Scientist: The target is the DNA mismatch repair protein MutT from Streptomyces.

Target sequence: MSRPRIRVAAYVIRRREGAELLVFDHVGMADAGTQVPAGGVEPDEELSRAVLREVAEETGLLTAGVVRPVAVDERPHPRTRQPRTTTFFLLRAPEDTPDAWVHRVRGDGEDAGLTFACRFEALPLRRPLADAQDAWLGNLEL

Starting binder sequence: MLTKEEKEFIKKSKEFLKWLKEAYKQGKITEEVFELLLADFPRVKKLKHLNDFVETVKEYVEEENQ

Predicted starting complex, target first:
């Protein structure tokens, strides 16, 4: 029996005049598309800890707080068809978080050594995110 | 009237943009990378954040051209 890969994803929201979403692009790999922080849960790791860890690793942002889960997405991987379950969380970032920055991913995960261009985008988004990551934005009560 | 910090921010912004355009002209970054960084750069508003942005971009370019 194939067990689904357990993943988390982060809707990191900053509020100024309106709600803004933390997104990033991979510097040097435009085909990867625009994404939110996301990744696999480690053994024995609570989901809320995992989502904070992924935000920190992929963007360097350490000051966001977890508010609540907002969706569970059970779509398999679009190419490999590997079963996966992704829990999307609402997080809040401080108003004084930088508007854009470049982050080099640390650690030993799948994205280690990559460079991401991070920014806050005003909601609603103009373009869809990769892997339909924008699918659950309507569940936010902003 | 500009503060000292604002003058330094403007000077460094102009220097970085010139450096980035030269890196693109020399083939050190692709057009897609150049356009991505140019789209994001105007969002950088404070001298500390500019310094961090410039440092990380220069590190990226160095590593891609080793």
């Amino acid at each position: 029996m194939s067990r689904p890969r357990i993943r988390v994803a982060a809707y990191v929201i900053r509020r100024r005049e309106g709600a803004e979403l933390l997104v990033f692009d991979h510097v040097g790999m435009a085909d990867a598309g625009t994404q939110v922080p996301a990744g696999g849960v480690e053994p024995d790791e609570e989901l809320s800890r995992a989502v904070l860890r992924e935000v920190a690793e992929e963007t360097g942002l350490l000051t966001a707080g977890v508010v609540r889960p907002v969706a569970v997405d059970e779509r398999p991987h679009p190419r490999t068809r590997q079963p996966r379950t992704t829990t999307f969380f609402l997080l809040r970032a401080p108003e004084d978080t930088p508007d854009a920055w470049v982050h080099r991913v640390r650690g030993d995960g799948e994205d280690a050594g990559l460079t991401f261009a991070c920014r806050f985008e005003a909601l609603p988004l103009r373009r869809p995110l990769a892997d339909a990551q924008d699918a659950w934005l309507g569940n936010l009560e902003l | 009237m500009l503060t000292k910090e604002e003058k330094e921010f403007i000077k460094k912004s102009k220097e970085f943009l010139k450096w980035l355009k030269e890196a693109y002209k020399q083939g050190k970054i692709t057009e897609e990378v150049f356009e991505l960084l140019l789209a994001d750069f105007p969002r950088v508003k404070k001298l500390k954040h500019l310094n961090d942005f410039v440092e990380t971009v220069k590190e990226y370019v160095e590593e891609e051209n080793q």

All structures and binding effects here are computed predictions, not measurements.

Describe the change in predicted affinity with isoleucine in place of the binder's Lys45 and methionine in place of its Phe53.

Colleague: Predicted affinity falls sharply, and the variant has no reliable placement. Lys45, in a loop, only grazes the target's Asp99, whereas Phe53, in helix 3, rests against the target's Trp101 and Val102. Flexible methionine may replace that flat ring poorly, but either substitution could be responsible.

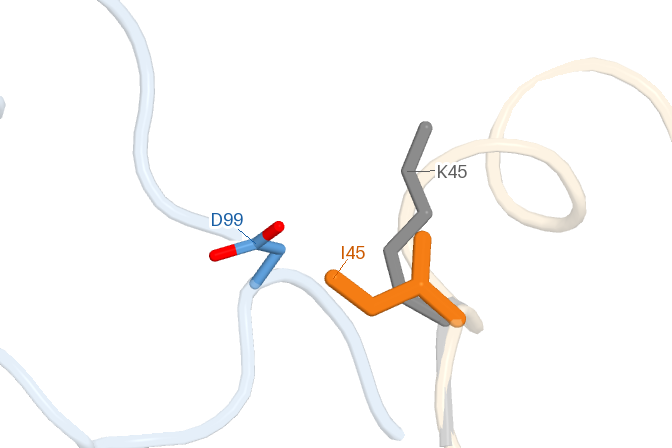
Isoleucine in place of Lys45 near the target's Asp99, overlaid on the earlier pose, with the old side chain gray, the new one orange and target residues blue. Throughout, dashed lines are the polar contacts of just the one model drawn; some don't hold up in repeat predictions, and the text doesn't count them.

Scientist: Does leucine in place of Arg43, with tyrosine in place of Glu59, cost us any binding?

Colleague: Yes, much of the predicted binding is lost, with no dependable pose. Arg43, in helix 2, lies against the target's Asp99, Ala100 and Arg119. Despite the like charge of Arg119, it hydrogen-bonds to the target's Phe120 backbone and forms a salt bridge with Glu121. Leucine can do neither. Tyrosine also removes the charge that pairs Glu59, in helix 3, with the target's Arg104, so the blame can't be assigned.

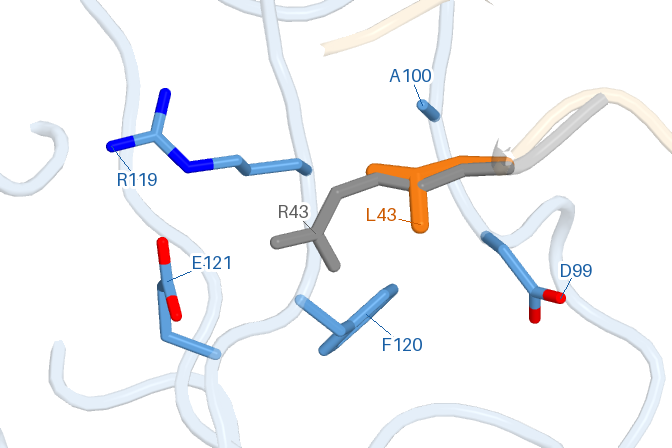
Leucine in place of Arg43, overlaid on the earlier pose, with the target's Asp99, Arg119, Phe120 and Glu121.

Scientist: Is tyrosine in place of Leu36 a gain-of-affinity substitution?

Colleague: No, it greatly reduces predicted affinity and leaves the pose uncertain. Leu36, in helix 2, fits against the target's Asp25, Val27 and Ala117. That space probably cannot accommodate a longer, rigid ring.

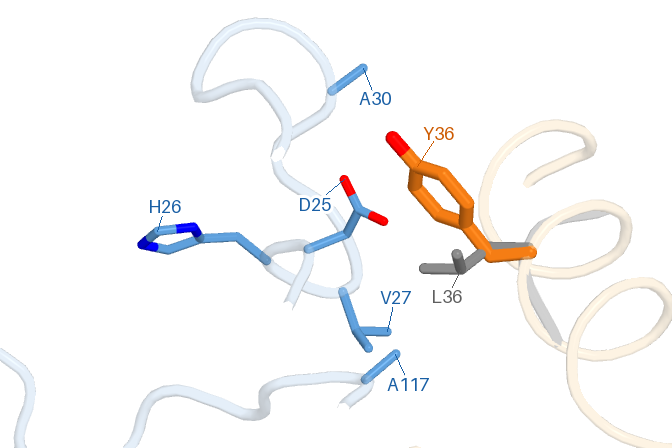
Tyrosine in place of Leu36, with the target's Asp25, Val27 and Ala117.

Scientist: Can you tell me whether glutamate in place of Tyr60 damages the interface?

Colleague: Yes, binding is predicted to suffer badly, and no convincing complex emerges. Tyr60, in helix 3, covers the target's Val27 and Thr115. Glutamate removes the ring and brings a charge to a largely nonpolar patch, probably a poor exchange.

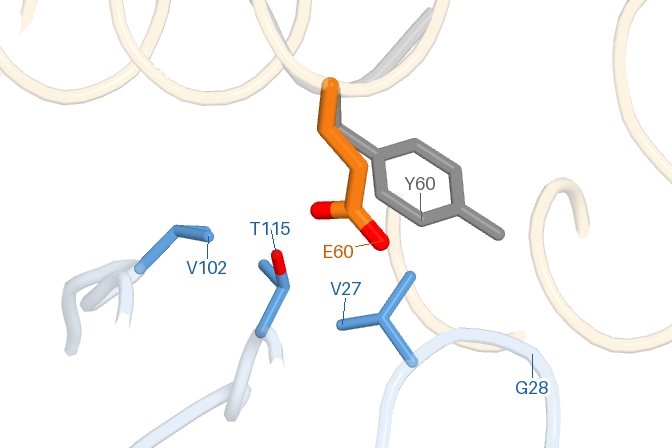
Glutamate in place of Tyr60, overlaid on the earlier pose, with the target's Val27 and Thr115.

Scientist: How does aspartate in place of Leu37, with tryptophan in place of Val57, alter recognition of the target?

Colleague: Predicted recognition worsens, and the binder adopts a different pose. Leu37 in helix 2 and Val57 in helix 3 both originally skim the target's Val102. Now Asp37 lightly touches the target's Arg49, Arg53 and Glu57, while Trp57 leans on its His103 and Arg106. Added charge or added bulk could be unsettling the original fit.

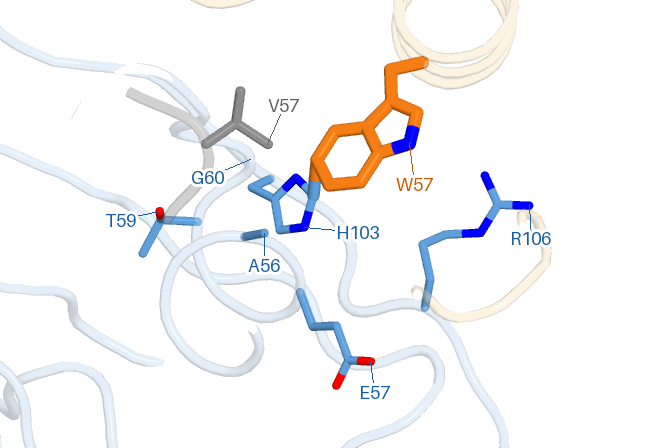
Tryptophan in place of Val57, with the old binder overlaid on the new pose, near the target's His103 and Arg106.

Scientist: Does a variant with glycine in place of Glu59 and phenylalanine in place of Tyr60 lose affinity?

Colleague: Yes, the predicted loss is large. Phe60 keeps the contacts with the target's Val27 and Thr115, but Gly59 gives up the salt bridge to the target's Arg104 and makes no lasting contact. The missing bridge, a helix loosened by glycine or the absent tyrosine hydroxyl could each matter.

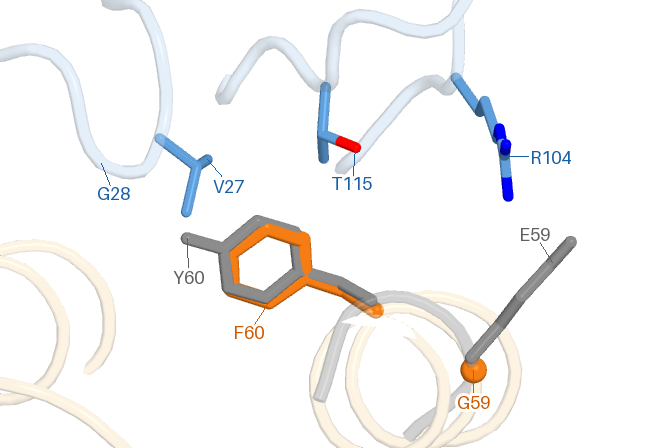
Phenylalanine in place of Tyr60 and glycine in place of Glu59, with the target's Val27, Arg104 and Thr115.

Scientist: What happens to predicted affinity with phenylalanine in place of Arg43 and tyrosine in place of Thr56?

Colleague: It falls steeply, with no trustworthy pose. Phenylalanine cannot reproduce arginine's bonds to the target's Phe120 and Glu121. Thr56, in helix 3, sits against the target's Val102, where tyrosine may be too large. These effects can't be separated, and the starting sequence remains the working design.

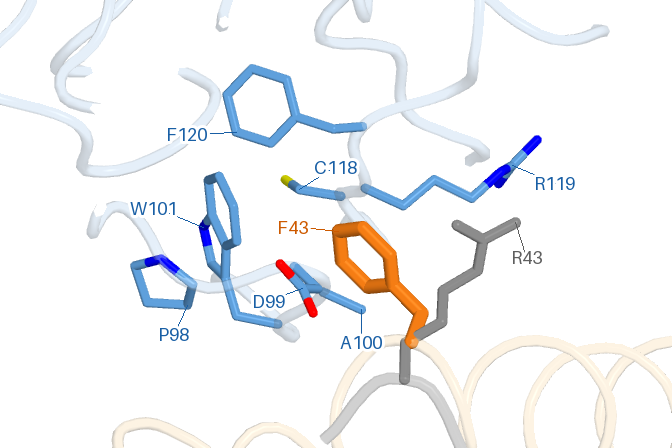
Phenylalanine in place of Arg43, overlaid on the earlier pose, with the target's Asp99, Ala100, Arg119 and Phe120.

Scientist: Do aspartate in place of Glu22 and leucine in place of Asp40 cost us any binding?

Colleague: No, the variant gains predicted binding and becomes the working design. Position 22, in helix 1, makes no sustained target contact either way. Asp40, in helix 2, only brushes the target's Ala100, Ala117, Cys118 and Arg119, whereas Leu40 settles against both alanines and Arg119. A nonpolar side chain plausibly suits those methyl groups and the arginine's hydrocarbon stem, though neither substitution is tested alone.

Elsewhere, the binder's Glu32 gains a hydrogen bond to the target's Ala30 backbone and Thr56 reaches the target's His103, while Leu36 loses contact with the target's Asp25.

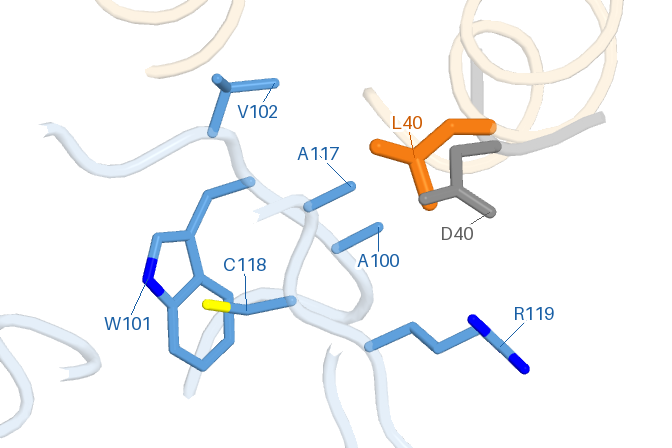
Leucine in place of Asp40, with the target's Ala100, Ala117, Cys118 and Arg119.

Scientist: Is glycine in place of Thr56 a gain-of-affinity substitution?

Colleague: Yes, predicted affinity improves, and Gly56 joins Asp22 and Leu40 in the working design. Threonine presses against the target's Val102 and His103, while glycine merely grazes Val102. However, the binder's Val57 now meets Val102 properly, and its Glu63 lies against the target's Arg104, although Leu36 loses the target's Ala117. Removing the side chain may let helix 3 sit more snugly, outweighing glycine's usual cost to a helix.

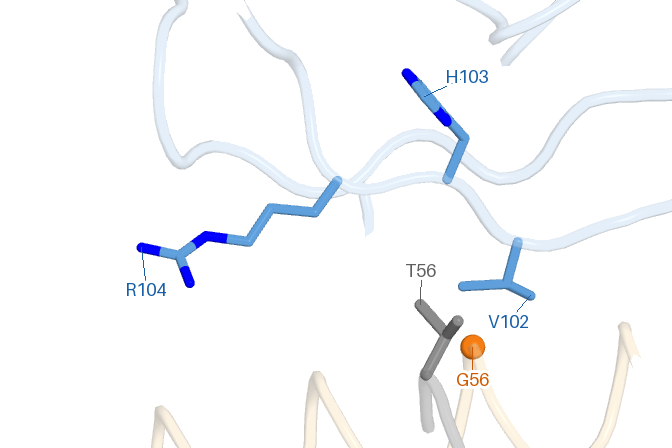
Glycine in place of Thr56, with the target's Val102, His103 and Arg104.

Scientist: Would arginine in place of His49, with glutamine in place of Glu63, damage the interface?

Colleague: Yes, binding is expected to suffer greatly. Both positions are in helix 3. Arg49 keeps histidine's contact with the target's Pro98 and adds a hydrogen bond to its Asp96 backbone. Gln63 trades packing and a salt bridge with the target's Arg104 for hydrogen bonds to Arg104 and the Gly113 backbone. The binder's Val57 also loses the target's Val102. The new bonds may not repay those losses, but neither substitution is isolated.

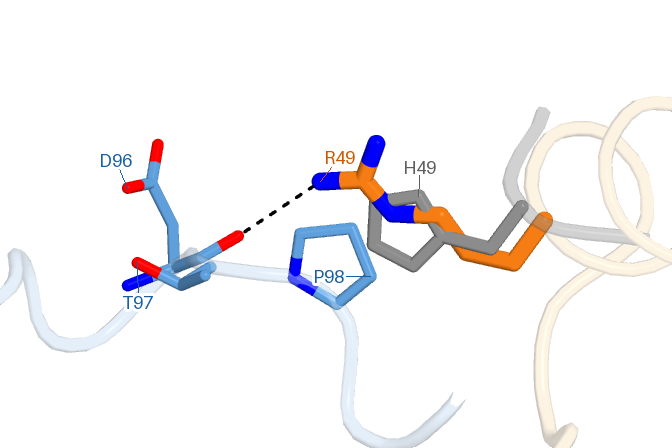
Arginine in place of His49, with the target's Asp96, Thr97 and Pro98.

Scientist: How does tyrosine in place of Glu59, on its own, alter recognition?

Colleague: Predicted recognition is essentially unchanged, so the working design keeps glutamate. In this design, Glu59 lies against the target's Arg104 and forms a salt bridge with its Arg106. Tyrosine keeps the Arg104 contact without the bridge, and the binder's Glu63 loses its packing there. The charge seems dispensable when a ring can rest against arginine. That casts suspicion on Leu43 in the earlier pairing with Tyr59, though the background differs.

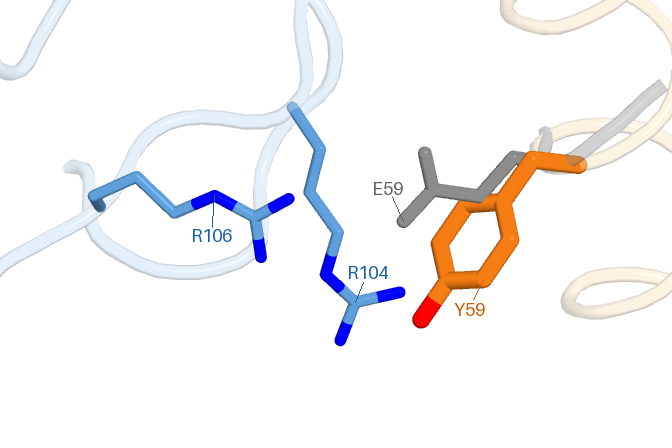
Tyrosine in place of Glu59, with the target's Arg104 and Arg106.

Scientist: Does the variant with valine in place of Leu40 lose affinity?

Colleague: Yes, predicted affinity drops. Leucine nestles against the target's Ala100, Ala117 and Arg119, while valine only skims them and Cys118. The binder's Leu36 regains the target's Asp25, but Val57 loses the target's Val102. Valine is probably too short to fill the space.

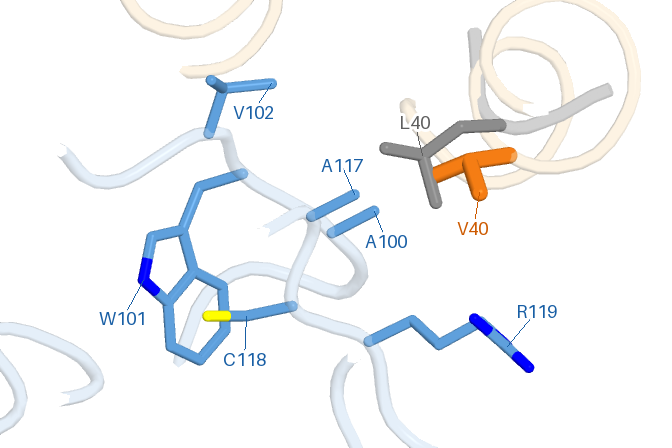
Valine in place of Leu40, with the target's Ala100, Ala117, Cys118 and Arg119.

Scientist: Describe the predicted effect of valine in place of Tyr60 together with glutamine in place of Glu63.

Colleague: Predicted affinity falls a long way, and the pose becomes unreliable. Valine is nonpolar but probably too small to span the target's Val27 and Thr115 as tyrosine does. Glutamine removes the charge that pairs with the target's Arg104. Either could account for the fall.

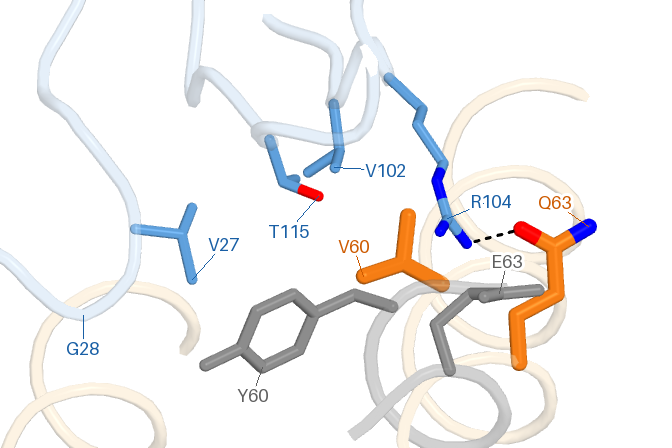
Valine in place of Tyr60 and glutamine in place of Glu63, with the target's Val27, Arg104 and Thr115.

Scientist: Does isoleucine in place of Leu40 cost us anything?

Colleague: Yes, predicted binding weakens. Isoleucine keeps the target's Ala117 but loses the close fit with Ala100 and Arg119, while the binder's Leu36 again picks up the target's Asp25. Isoleucine matches leucine in size but, like valine, branches next to the backbone, which suggests that shape matters here.

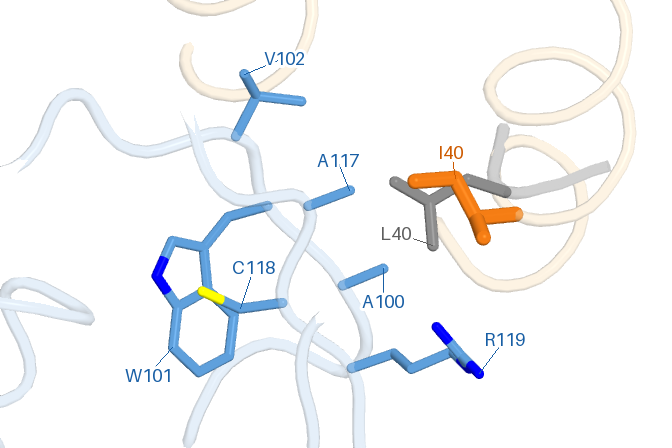
Isoleucine in place of Leu40, with the target's Ala100, Ala117 and Arg119.

Scientist: Does isoleucine in place of Leu36, with leucine in place of Val44, give a gain in affinity?

Colleague: No, predicted affinity is greatly reduced, with no credible placement. Leu36 rests on the target's Val27, and Val44, in a loop, only just reaches the target's Ala100. Both substitutions look mild. Altered branching or extra bulk might disturb the fit, but the contacts don't explain so large a loss.

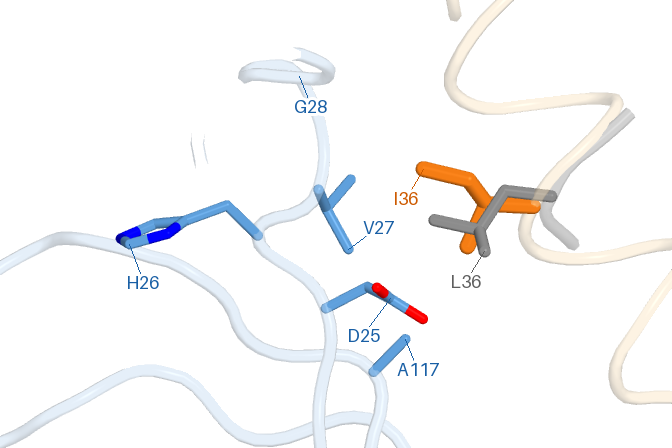
Isoleucine in place of Leu36, with the target's Asp25, Val27 and Ala117.

Scientist: Can you tell me whether arginine in place of Val33 damages the interface?

Colleague: Yes, predicted binding suffers severely, and the binder finds no dependable position. Val33, in helix 2, joins Leu36 and Tyr60 around the target's Val27. A long, charged side chain probably disrupts that nonpolar cluster.

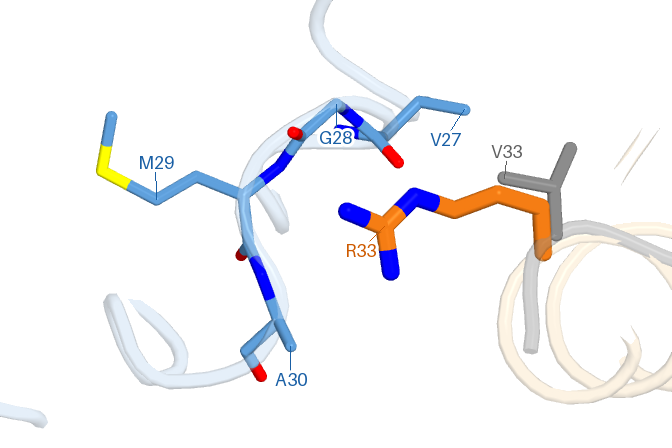
Arginine in place of Val33, with the target's Val27, Gly28, Met29 and Ala30.

Scientist: How do phenylalanine in place of Val33 and tyrosine in place of Leu40 alter recognition?

Colleague: Predicted recognition becomes much worse. Phe33 still meets the target's Val27. Tyr40 loses the target's Ala100 but lies against Ala117, Cys118 and Arg119, hydrogen-bonding to Asp25, Arg119 and the Ala117 backbone. The binder's Leu36 regains the target's Asp25, but Glu32 loses a hydrogen bond to the target's Met29 backbone, and Glu59 its packing against the target's Arg104. Either ring may push neighbouring contacts out of place, despite the added hydrogen bonds.

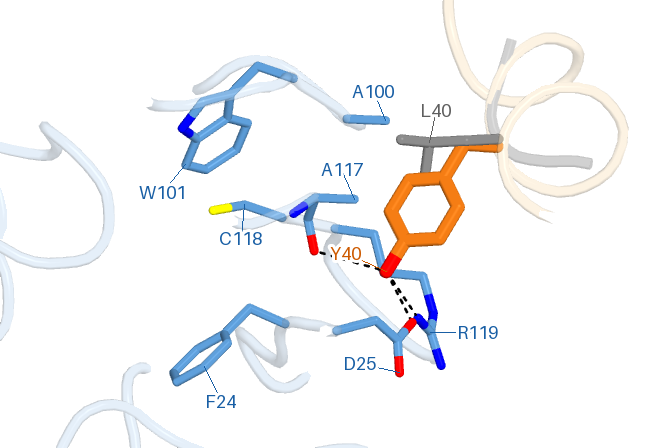
Tyrosine in place of Leu40, with the target's Asp25, Ala117, Cys118 and Arg119.

Scientist: Does a variant with proline in place of Leu36 and serine in place of Arg43 lose affinity?

Colleague: Yes, it loses a great deal of predicted affinity and has no reliable pose. Proline tends to break helices and is unlikely to cover the target's Val27 as leucine does. Serine is uncharged and probably too short for arginine's bonds to the target's Phe120 and Glu121. Either change might be enough.

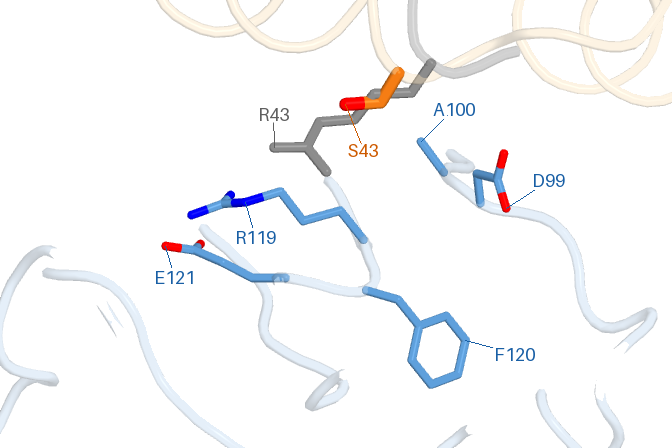
Serine in place of Arg43, with the target's Ala100, Arg119, Phe120 and Glu121.

Scientist: Which design comes out best overall?

Colleague: The working design carrying Asp22, Leu40 and Gly56. Its predicted binding is far better than that of the starting design, and its interface is modelled with confidence.

Final sequence: MLTKEEKEFIKKSKEFLKWLKDAYKQGKITEEVFELLLALFPRVKKLKHLNDFVEGVKEYVEEENQ

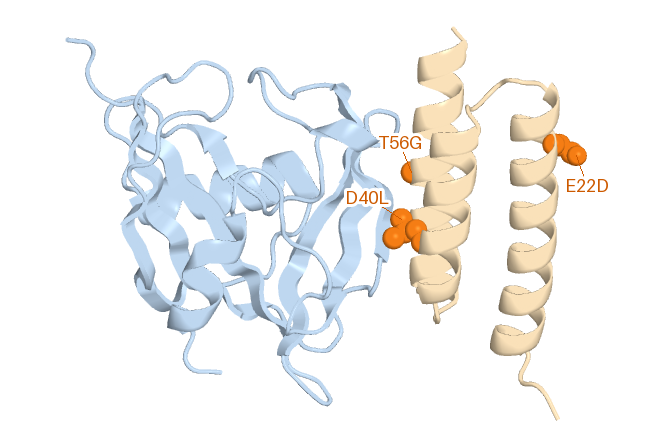
The whole final complex, with the target pale blue, the binder pale orange and the side chains that differ from the start as orange spheres.

Scientist: What does this target want from a binder?

Colleague: The predictions favor closely fitted nonpolar side chains on helices 2 and 3. The binder's Val33, Leu36 and Tyr60 surround the target's Val27, while Phe53 and Val57 cover the target's Val102, with Phe53 also meeting Trp101. Binder position 40 prefers leucine to valine or isoleucine, and position 56 prefers glycine to threonine.

Around these, the favored design has Arg43 bonding to the target's Phe120 backbone and Glu121, Glu63 pairing with the target's Arg104, Glu32 bonding to the target's Met29 and Ala30 backbone, and His49 against the target's Pro98. Variants replacing Arg43 or Glu63 all fare badly, though always alongside another substitution. Position 59 accepts glutamate or tyrosine.

The predictions argue against arginine at 33, tyrosine at 36 and glutamate at 60, and against trading a close fit for extra hydrogen bonds.